Side-chain swaps in a minibinder designed against a Burkholderiaceae response regulator

The target was a response regulator transcription factor from Burkholderiaceae, or possibly one domain of it.

Target sequence: MSRIALIEDHARLAGMIRQSLSGAGIETDIFSSLSEAAYGLSRADYSVMILDRGLPDGDGLLFLRTLRAAGTMTPCLMLTARDALHDRIEGLETGADDYVTKPFEMSELVARVRTLMRRPAEMTTLIQSFADIAIDPQQHAMRCGNQSIPLAPAELQIMSVLLRAAGRTVRHAALEHAGWGLGDAVTPNALEVTIHRLRKKLLAVGATTRLANIRGAGFAVQRLDSVRDDQRSE

Starting binder sequence: SEEEIGRRKLRELERLYEMLARSEGDEDYERFLLDRAAEAAFFVRQNIRNPEIKRRAKRLFSDFLALYFQLRR

Predicted starting complex, target first:
């Protein structure tokens, strides 16, 4: 999961944060209220949540406390107006994973978001690789052996999610969210077009990995030689 | 059965939403309802394996939470 949620009502600050994160290859959905965030969080998976404490419709700490009580453990970076011991202790007891005090440097915020995005359970396995392919997020490219091909932003995000799933099926809605976020502007066939383009790029780099359509469920990466029931074997 | 228990929790979440919508700005009562909704959602997450029931409980809890904060404006 490579998208994060930003809950912040100051549009200029939210835009600056989104821009800085985008420069680091991190896509951001902005929610300007806790009510909007509540709605959005159930309809998409986020790898990190950046949460301002004071929102127009309430206290971010109550929001976080309630999410934790319901079992939602999305890593959370709190934005606080000042570095006060009480606010830090209260946030940690509520389940925040880290804090940034306003005013802050954008480079500091990006670094802390990256740390939270880094899977504590990302074991020895690079979840950005599967079989013979790997994703190079700094160059927005897919590699296979010595071959490399650029990926468009949506292609990069979708491929990253599929690789992290390591062969498990990823649902259509999750792939659509990864590619384009929450919104009504996505064309009805954008995912299918993007999958088609990814398949062509896999062929171009000579990959043995393919994108299988799991009918009624979504897509998965598979090794080319691992399918027992290959329709071409006849 | 597990599915019967899970569907009871879905109905509980639906009832909590209706109670919140009728709460008339009683903040202590609304906070009590919020805690009950989180508890029910947590129960489903931890104890129910059926993915449809889990998905529905997540959506119902999200709708509850959205209404709770909407009422604060």

All structures and binding effects described here were computed, and none was measured.

The first step, p.Leu65Tyr in the binder's third helix, was predicted to diminish binding sharply. Leu65 had nestled among target Ala38, Phe63, Thr66 and Leu67, whereas the tyrosine variant could not be placed reliably on the target. This largely nonpolar pocket may have been a poor home for a ring tipped with a hydroxyl. The starting design remained the current lead.

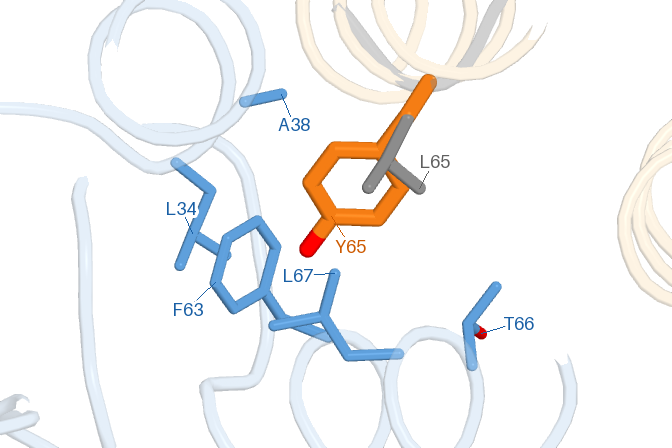
The p.Leu65Tyr variant laid onto the earlier pose near target Ala38, Phe63, Thr66 and Leu67, with the old side chain gray, the new one orange and target residues blue. These views use one predicted model apiece and draw its polar contacts as dashes; the discussion ignores those that don't recur across predictions.

The swap p.Arg45Lys, in the second helix, was predicted to be tolerated. Lysine lay against target loop residue Gly71 just as arginine had, suggesting that either long, positively charged side chain could serve. With no gain, the swap was not kept.

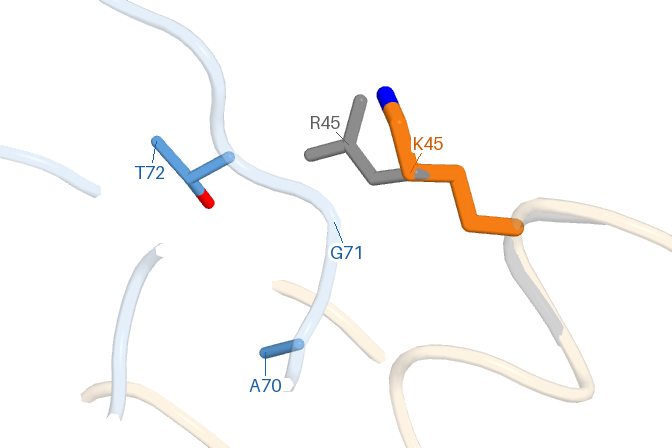
The p.Arg45Lys swap beside target Ala70, Gly71 and Thr72.

Near the end of the third helix, p.Arg72Trp was predicted to be severely damaging. Arg72 had rested against target Asp57, but tryptophan only grazed that residue and the binder shifted position. A rigid, uncharged ring probably suited this acidic loop less well than a flexible, positive side chain.

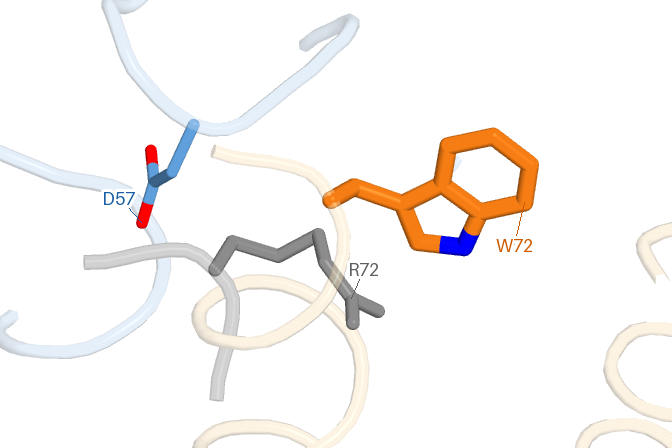
The p.Arg72Trp swap beside target Asp57.

With p.Leu34Ala in the second helix, predicted binding was greatly diminished. The binder's leucine had pressed against target Leu62 and Thr66, and the alanine variant yielded no dependable pose. A methyl group was presumably too short to maintain that hydrophobic contact.

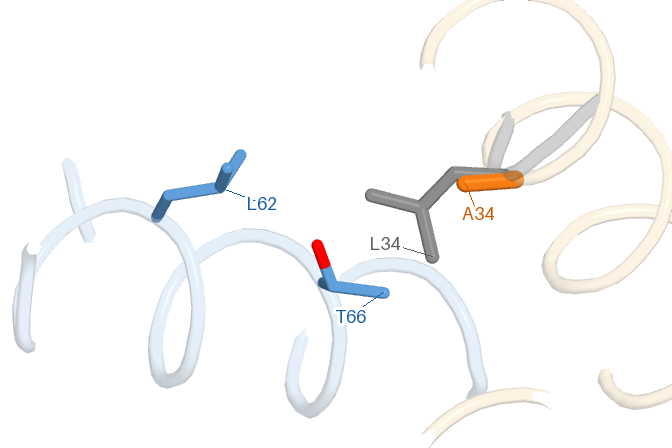
The p.Leu34Ala variant laid onto the earlier pose near target Leu62 and Thr66.

Further along that helix, p.Phe42Ile was predicted to be highly damaging. Phenylalanine had covered target Ala70 and Gly71, where a helix gives way to a loop, while isoleucine left the arrangement of the complex uncertain. Branching close to the backbone may have been awkward here, although there were no trustworthy new contacts to confirm this.

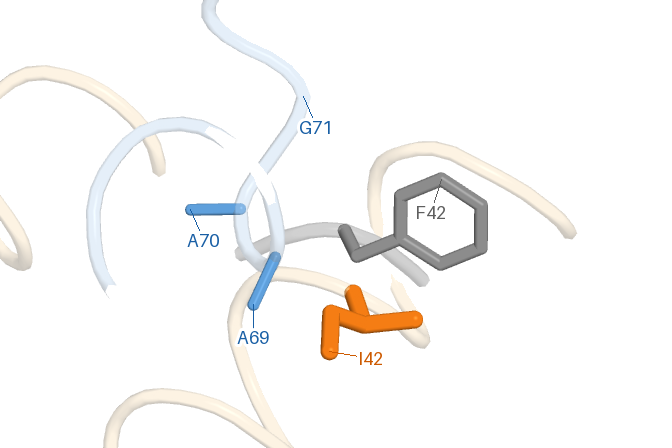
The p.Phe42Ile swap near target Ala69, Ala70 and Gly71.

At the same position, p.Phe42Gly was predicted to boost binding, and this variant became the current lead. Glycine only brushed target Ala69 and Ala70. Binder Ala38 also lost its contact with target Ala70, and binder Ala66 no longer rested on target Ser35. These losses did not explain the gain, but the result implied that the aromatic ring was dispensable and that isoleucine's problem had been something other than its absence.

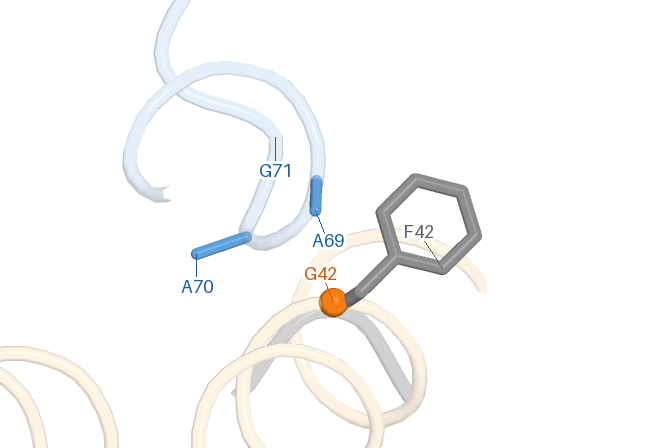
The p.Phe42Gly swap near target Ala69, Ala70 and Gly71.

The next step, p.Ser62Gly in the third helix, was predicted to be advantageous. Serine had made only faint contact with target Ala38 and Ser42, and glycine skimmed these and Tyr39. The clearer changes lay nearby: binder Lys58 regained its contact with target Ser42 and its salt bridge to target Asp45, and binder Ala66 settled back onto target Ser35. Removing the side chain may have let the two helices sit more snugly together. The current lead now carried both Gly42 and Gly62.

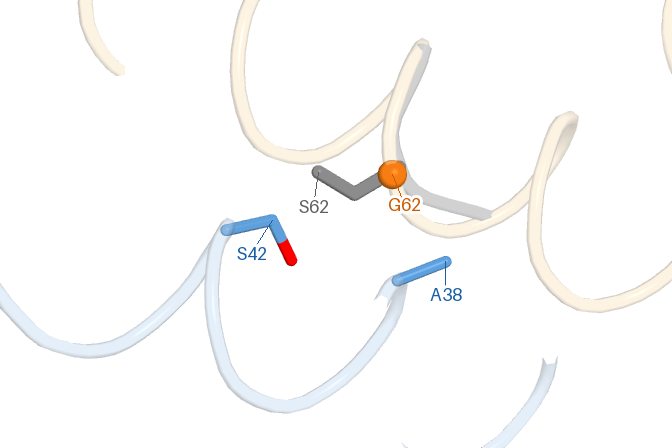
The p.Ser62Gly swap facing target Ala38 and Ser42.

On this background, p.Leu65Ala was predicted to be tolerated. Alanine gave up leucine's contacts with target Phe63, Thr66 and Leu67 and scarcely reached target Ala38. Elsewhere, binder Ala41 met target Ala70, while binder Phe69 lost touch with target Gly58. The contacts did not readily explain why vacating the pocket cost so little, though the rest of the interface may have compensated. Leu65 was retained.

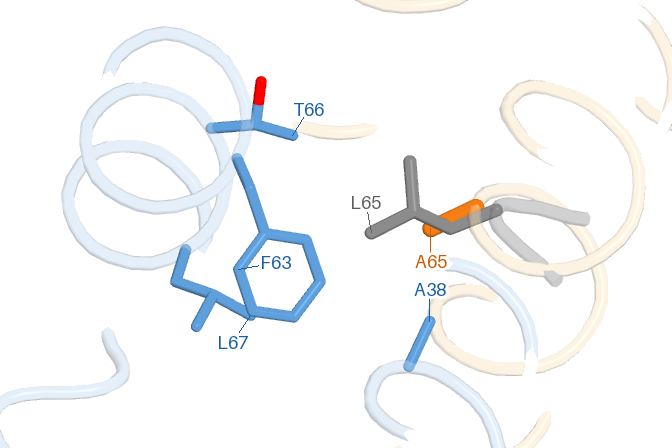
The p.Leu65Ala swap among target Ala38, Phe63, Thr66 and Leu67.

Predicted binding was essentially unchanged by p.Lys58Asn, also in the third helix. Asparagine forfeited the salt bridge to target Asp45 but stayed against target Ser42 and hydrogen-bonded to its backbone. Binder Arg45 also gained hydrogen bonds to target Thr72 and the backbone of target Ala70. One set of polar interactions apparently stood in for another, and the current lead kept its lysine.

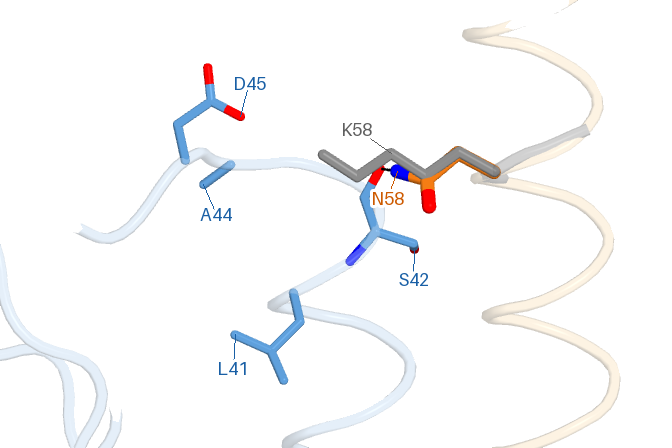
The p.Lys58Asn swap near target Leu41, Ser42, Ala44 and Asp45.

The swap p.Leu65Phe was predicted to be neutral and was not adopted. Phenylalanine reached target Ala38, Phe63, Thr66 and Leu67, as leucine had. Binder Gln70 gained a hydrogen bond to target Ser35, and binder Phe69 lost contact with target Leu62. Since a ring could fit, the hydroxyl became the likelier cause of tyrosine's poor showing, although tyrosine had been tried before either glycine was present.

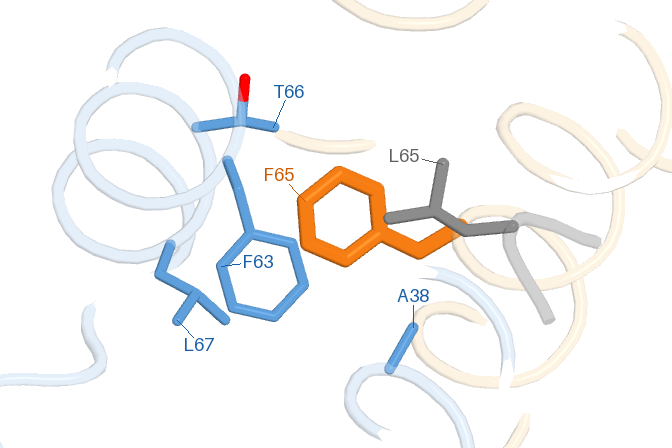
The p.Leu65Phe swap among target Ala38, Phe63, Thr66 and Leu67.

At the binder's C-terminus, p.Arg73Ser was predicted to be tolerated. Arginine had leaned on target Asp57, which the shorter serine hardly reached. That contact, made from beyond the end of the helix, seemed to contribute little. The current lead was unchanged.

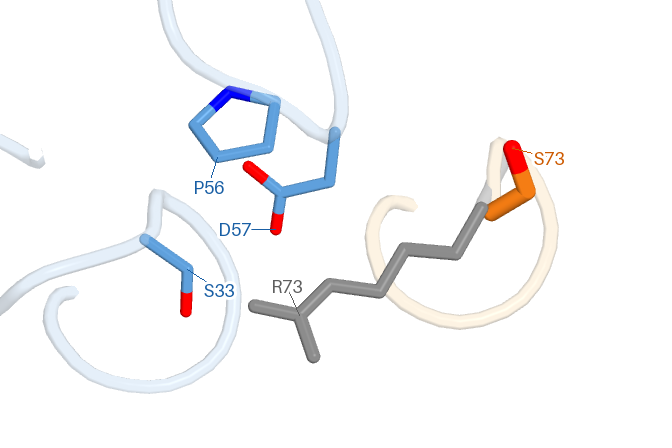
The p.Arg73Ser swap near target Ser33, Pro56 and Asp57.

Back in the second helix, p.Leu34Phe was predicted to diminish binding substantially. Phenylalanine kept leucine's contact with target Thr66 but lost the one with target Leu62. Binder Ala38, Leu65 and Tyr68 also parted from target Ala69, Phe63 and Leu62, respectively. Together with the alanine result, this suggested a site that needed a close fit, with alanine too small and phenylalanine bulky enough to disturb its neighbors.

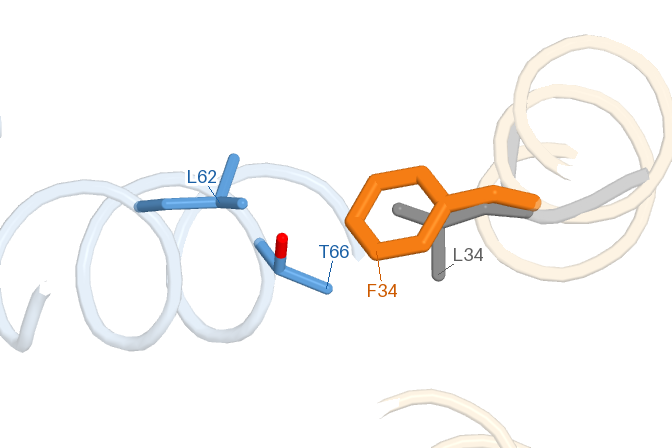
The p.Leu34Phe swap near target Leu62 and Thr66, with the old binder laid onto the new pose.

The third-helix swap p.Ala66Val was predicted to leave binding about the same. Valine spread from target Ser35 onto target Ala38 and Tyr39, but alanine's backbone hydrogen bond to Ser35 disappeared. Binder Leu65 drew away from target Phe63 and Thr66, and binder Phe69 from target Gly58. The added nonpolar contact probably just offset these losses, and Ala66 stayed.

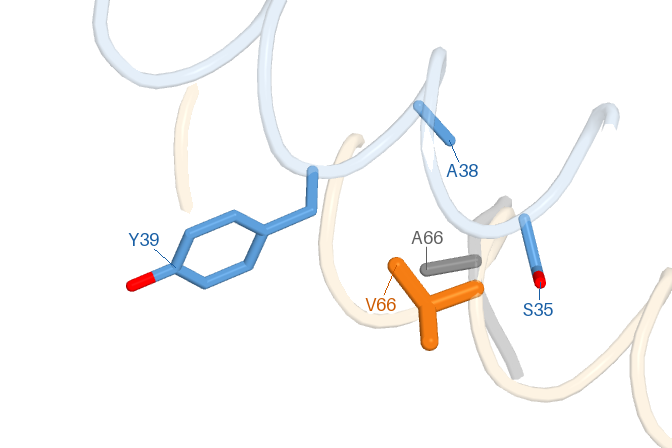
The p.Ala66Val swap facing target Ser35, Ala38 and Tyr39.

The reversion p.Gly42Phe was predicted to be tolerated. Where glycine had made only glancing contact, the ring lay on target Ala70 and Gly71 and also reached target Ser148, Ile149 and Pro150. Binder Ala38 recovered its contact with target Ala70, while binder Leu34 lost target Leu62. Glycine's earlier advantage thus appeared to depend on context, as it was no longer evident with Gly62 present. The current lead nevertheless kept Gly42.

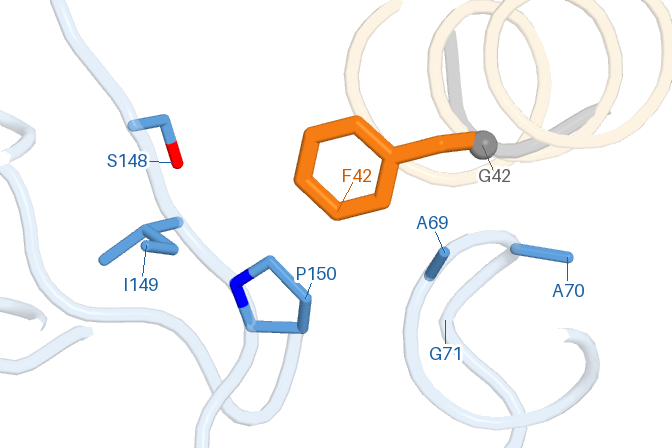
The p.Gly42Phe swap near target Ala70, Gly71, Ser148, Ile149 and Pro150, with the old binder laid onto the new pose.

In the third helix, p.Tyr68Met was predicted to be damaging. Tyrosine had lain against target Leu62, which methionine only grazed. Binder Leu34 lost its hold on the same residue, although binder Ala38 gained contact with target Ala70. A broad ring probably covered the target leucine better than a slender, flexible chain could.

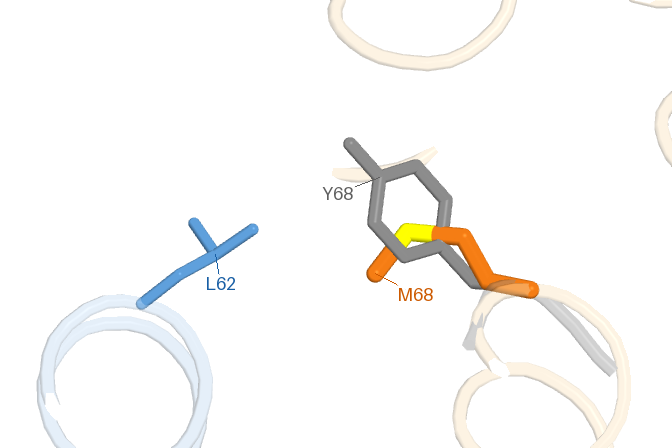
The p.Tyr68Met swap beside target Leu62, with the old binder laid onto the new pose.

For p.Ala38Trp in the second helix, predicted binding was markedly diminished. Tryptophan kept alanine's contact with target Ala69 and extended to target Thr66, but binder Tyr68 came away from target Leu62. The large ring may have crowded the space between the helices, so that its extra contact came at the expense of the overall fit.

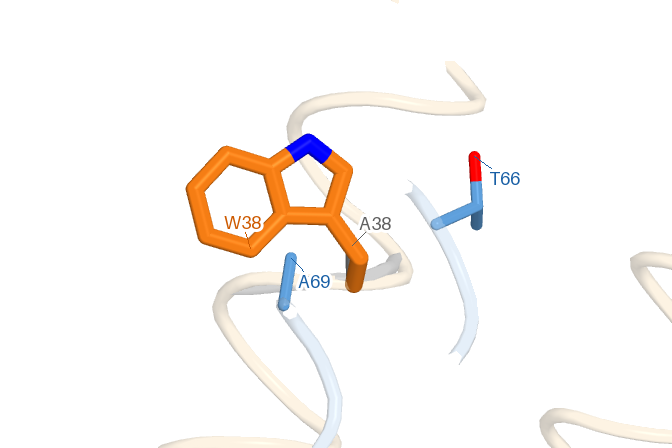
The p.Ala38Trp swap near target Thr66 and Ala69, with the old binder laid onto the new pose.

The best design overall carried p.Phe42Gly and p.Ser62Gly. It was predicted to bind far better than the starting design, and its interface was modelled with confidence.

Final binder sequence: SEEEIGRRKLRELERLYEMLARSEGDEDYERFLLDRAAEAAGFVRQNIRNPEIKRRAKRLFGDFLALYFQLRR

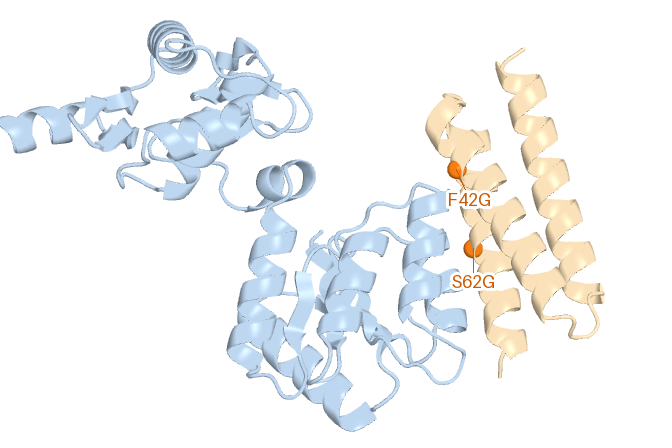
The whole final complex, with the target pale blue, the binder pale orange and the positions changed by p.Phe42Gly and p.Ser62Gly marked by orange spheres.

Taken together, the predictions favored a closely fitted nonpolar surface against the target helix bearing Leu62, Phe63, Thr66, Ala69 and Ala70. On the binder, this meant leucine at position 34, a small residue at 38 and an aromatic ring at 68. Position 65 accepted alanine, leucine or phenylalanine once both glycines were present. Binder Phe61 and Phe69 also lined the interface, with Phe69 spanning target Leu34, Ser35, Asp57, Gly58, Leu62 and Phe63, but neither was varied. Glycine was favored over serine at binder position 62, facing target Ala38 and Ser42. With it in place, glycine and phenylalanine served about equally at 42, and position 66 accepted alanine or valine.

The polar rim mostly allowed more latitude, accepting arginine or lysine at binder position 45, lysine or asparagine at 58, and arginine or serine at 73. The salt bridge between binder Asp63 and target Arg43 went untested. The predictions argued against shrinking or enlarging binder Leu34, placing tryptophan at 38 or 72, and replacing Tyr68 with methionine. Isoleucine at 42 and tyrosine at 65 were also disfavored, at least in the starting design. Above all, they favored preserving the fit around target Leu62 and Thr66 over adding bulk to reach more of the target.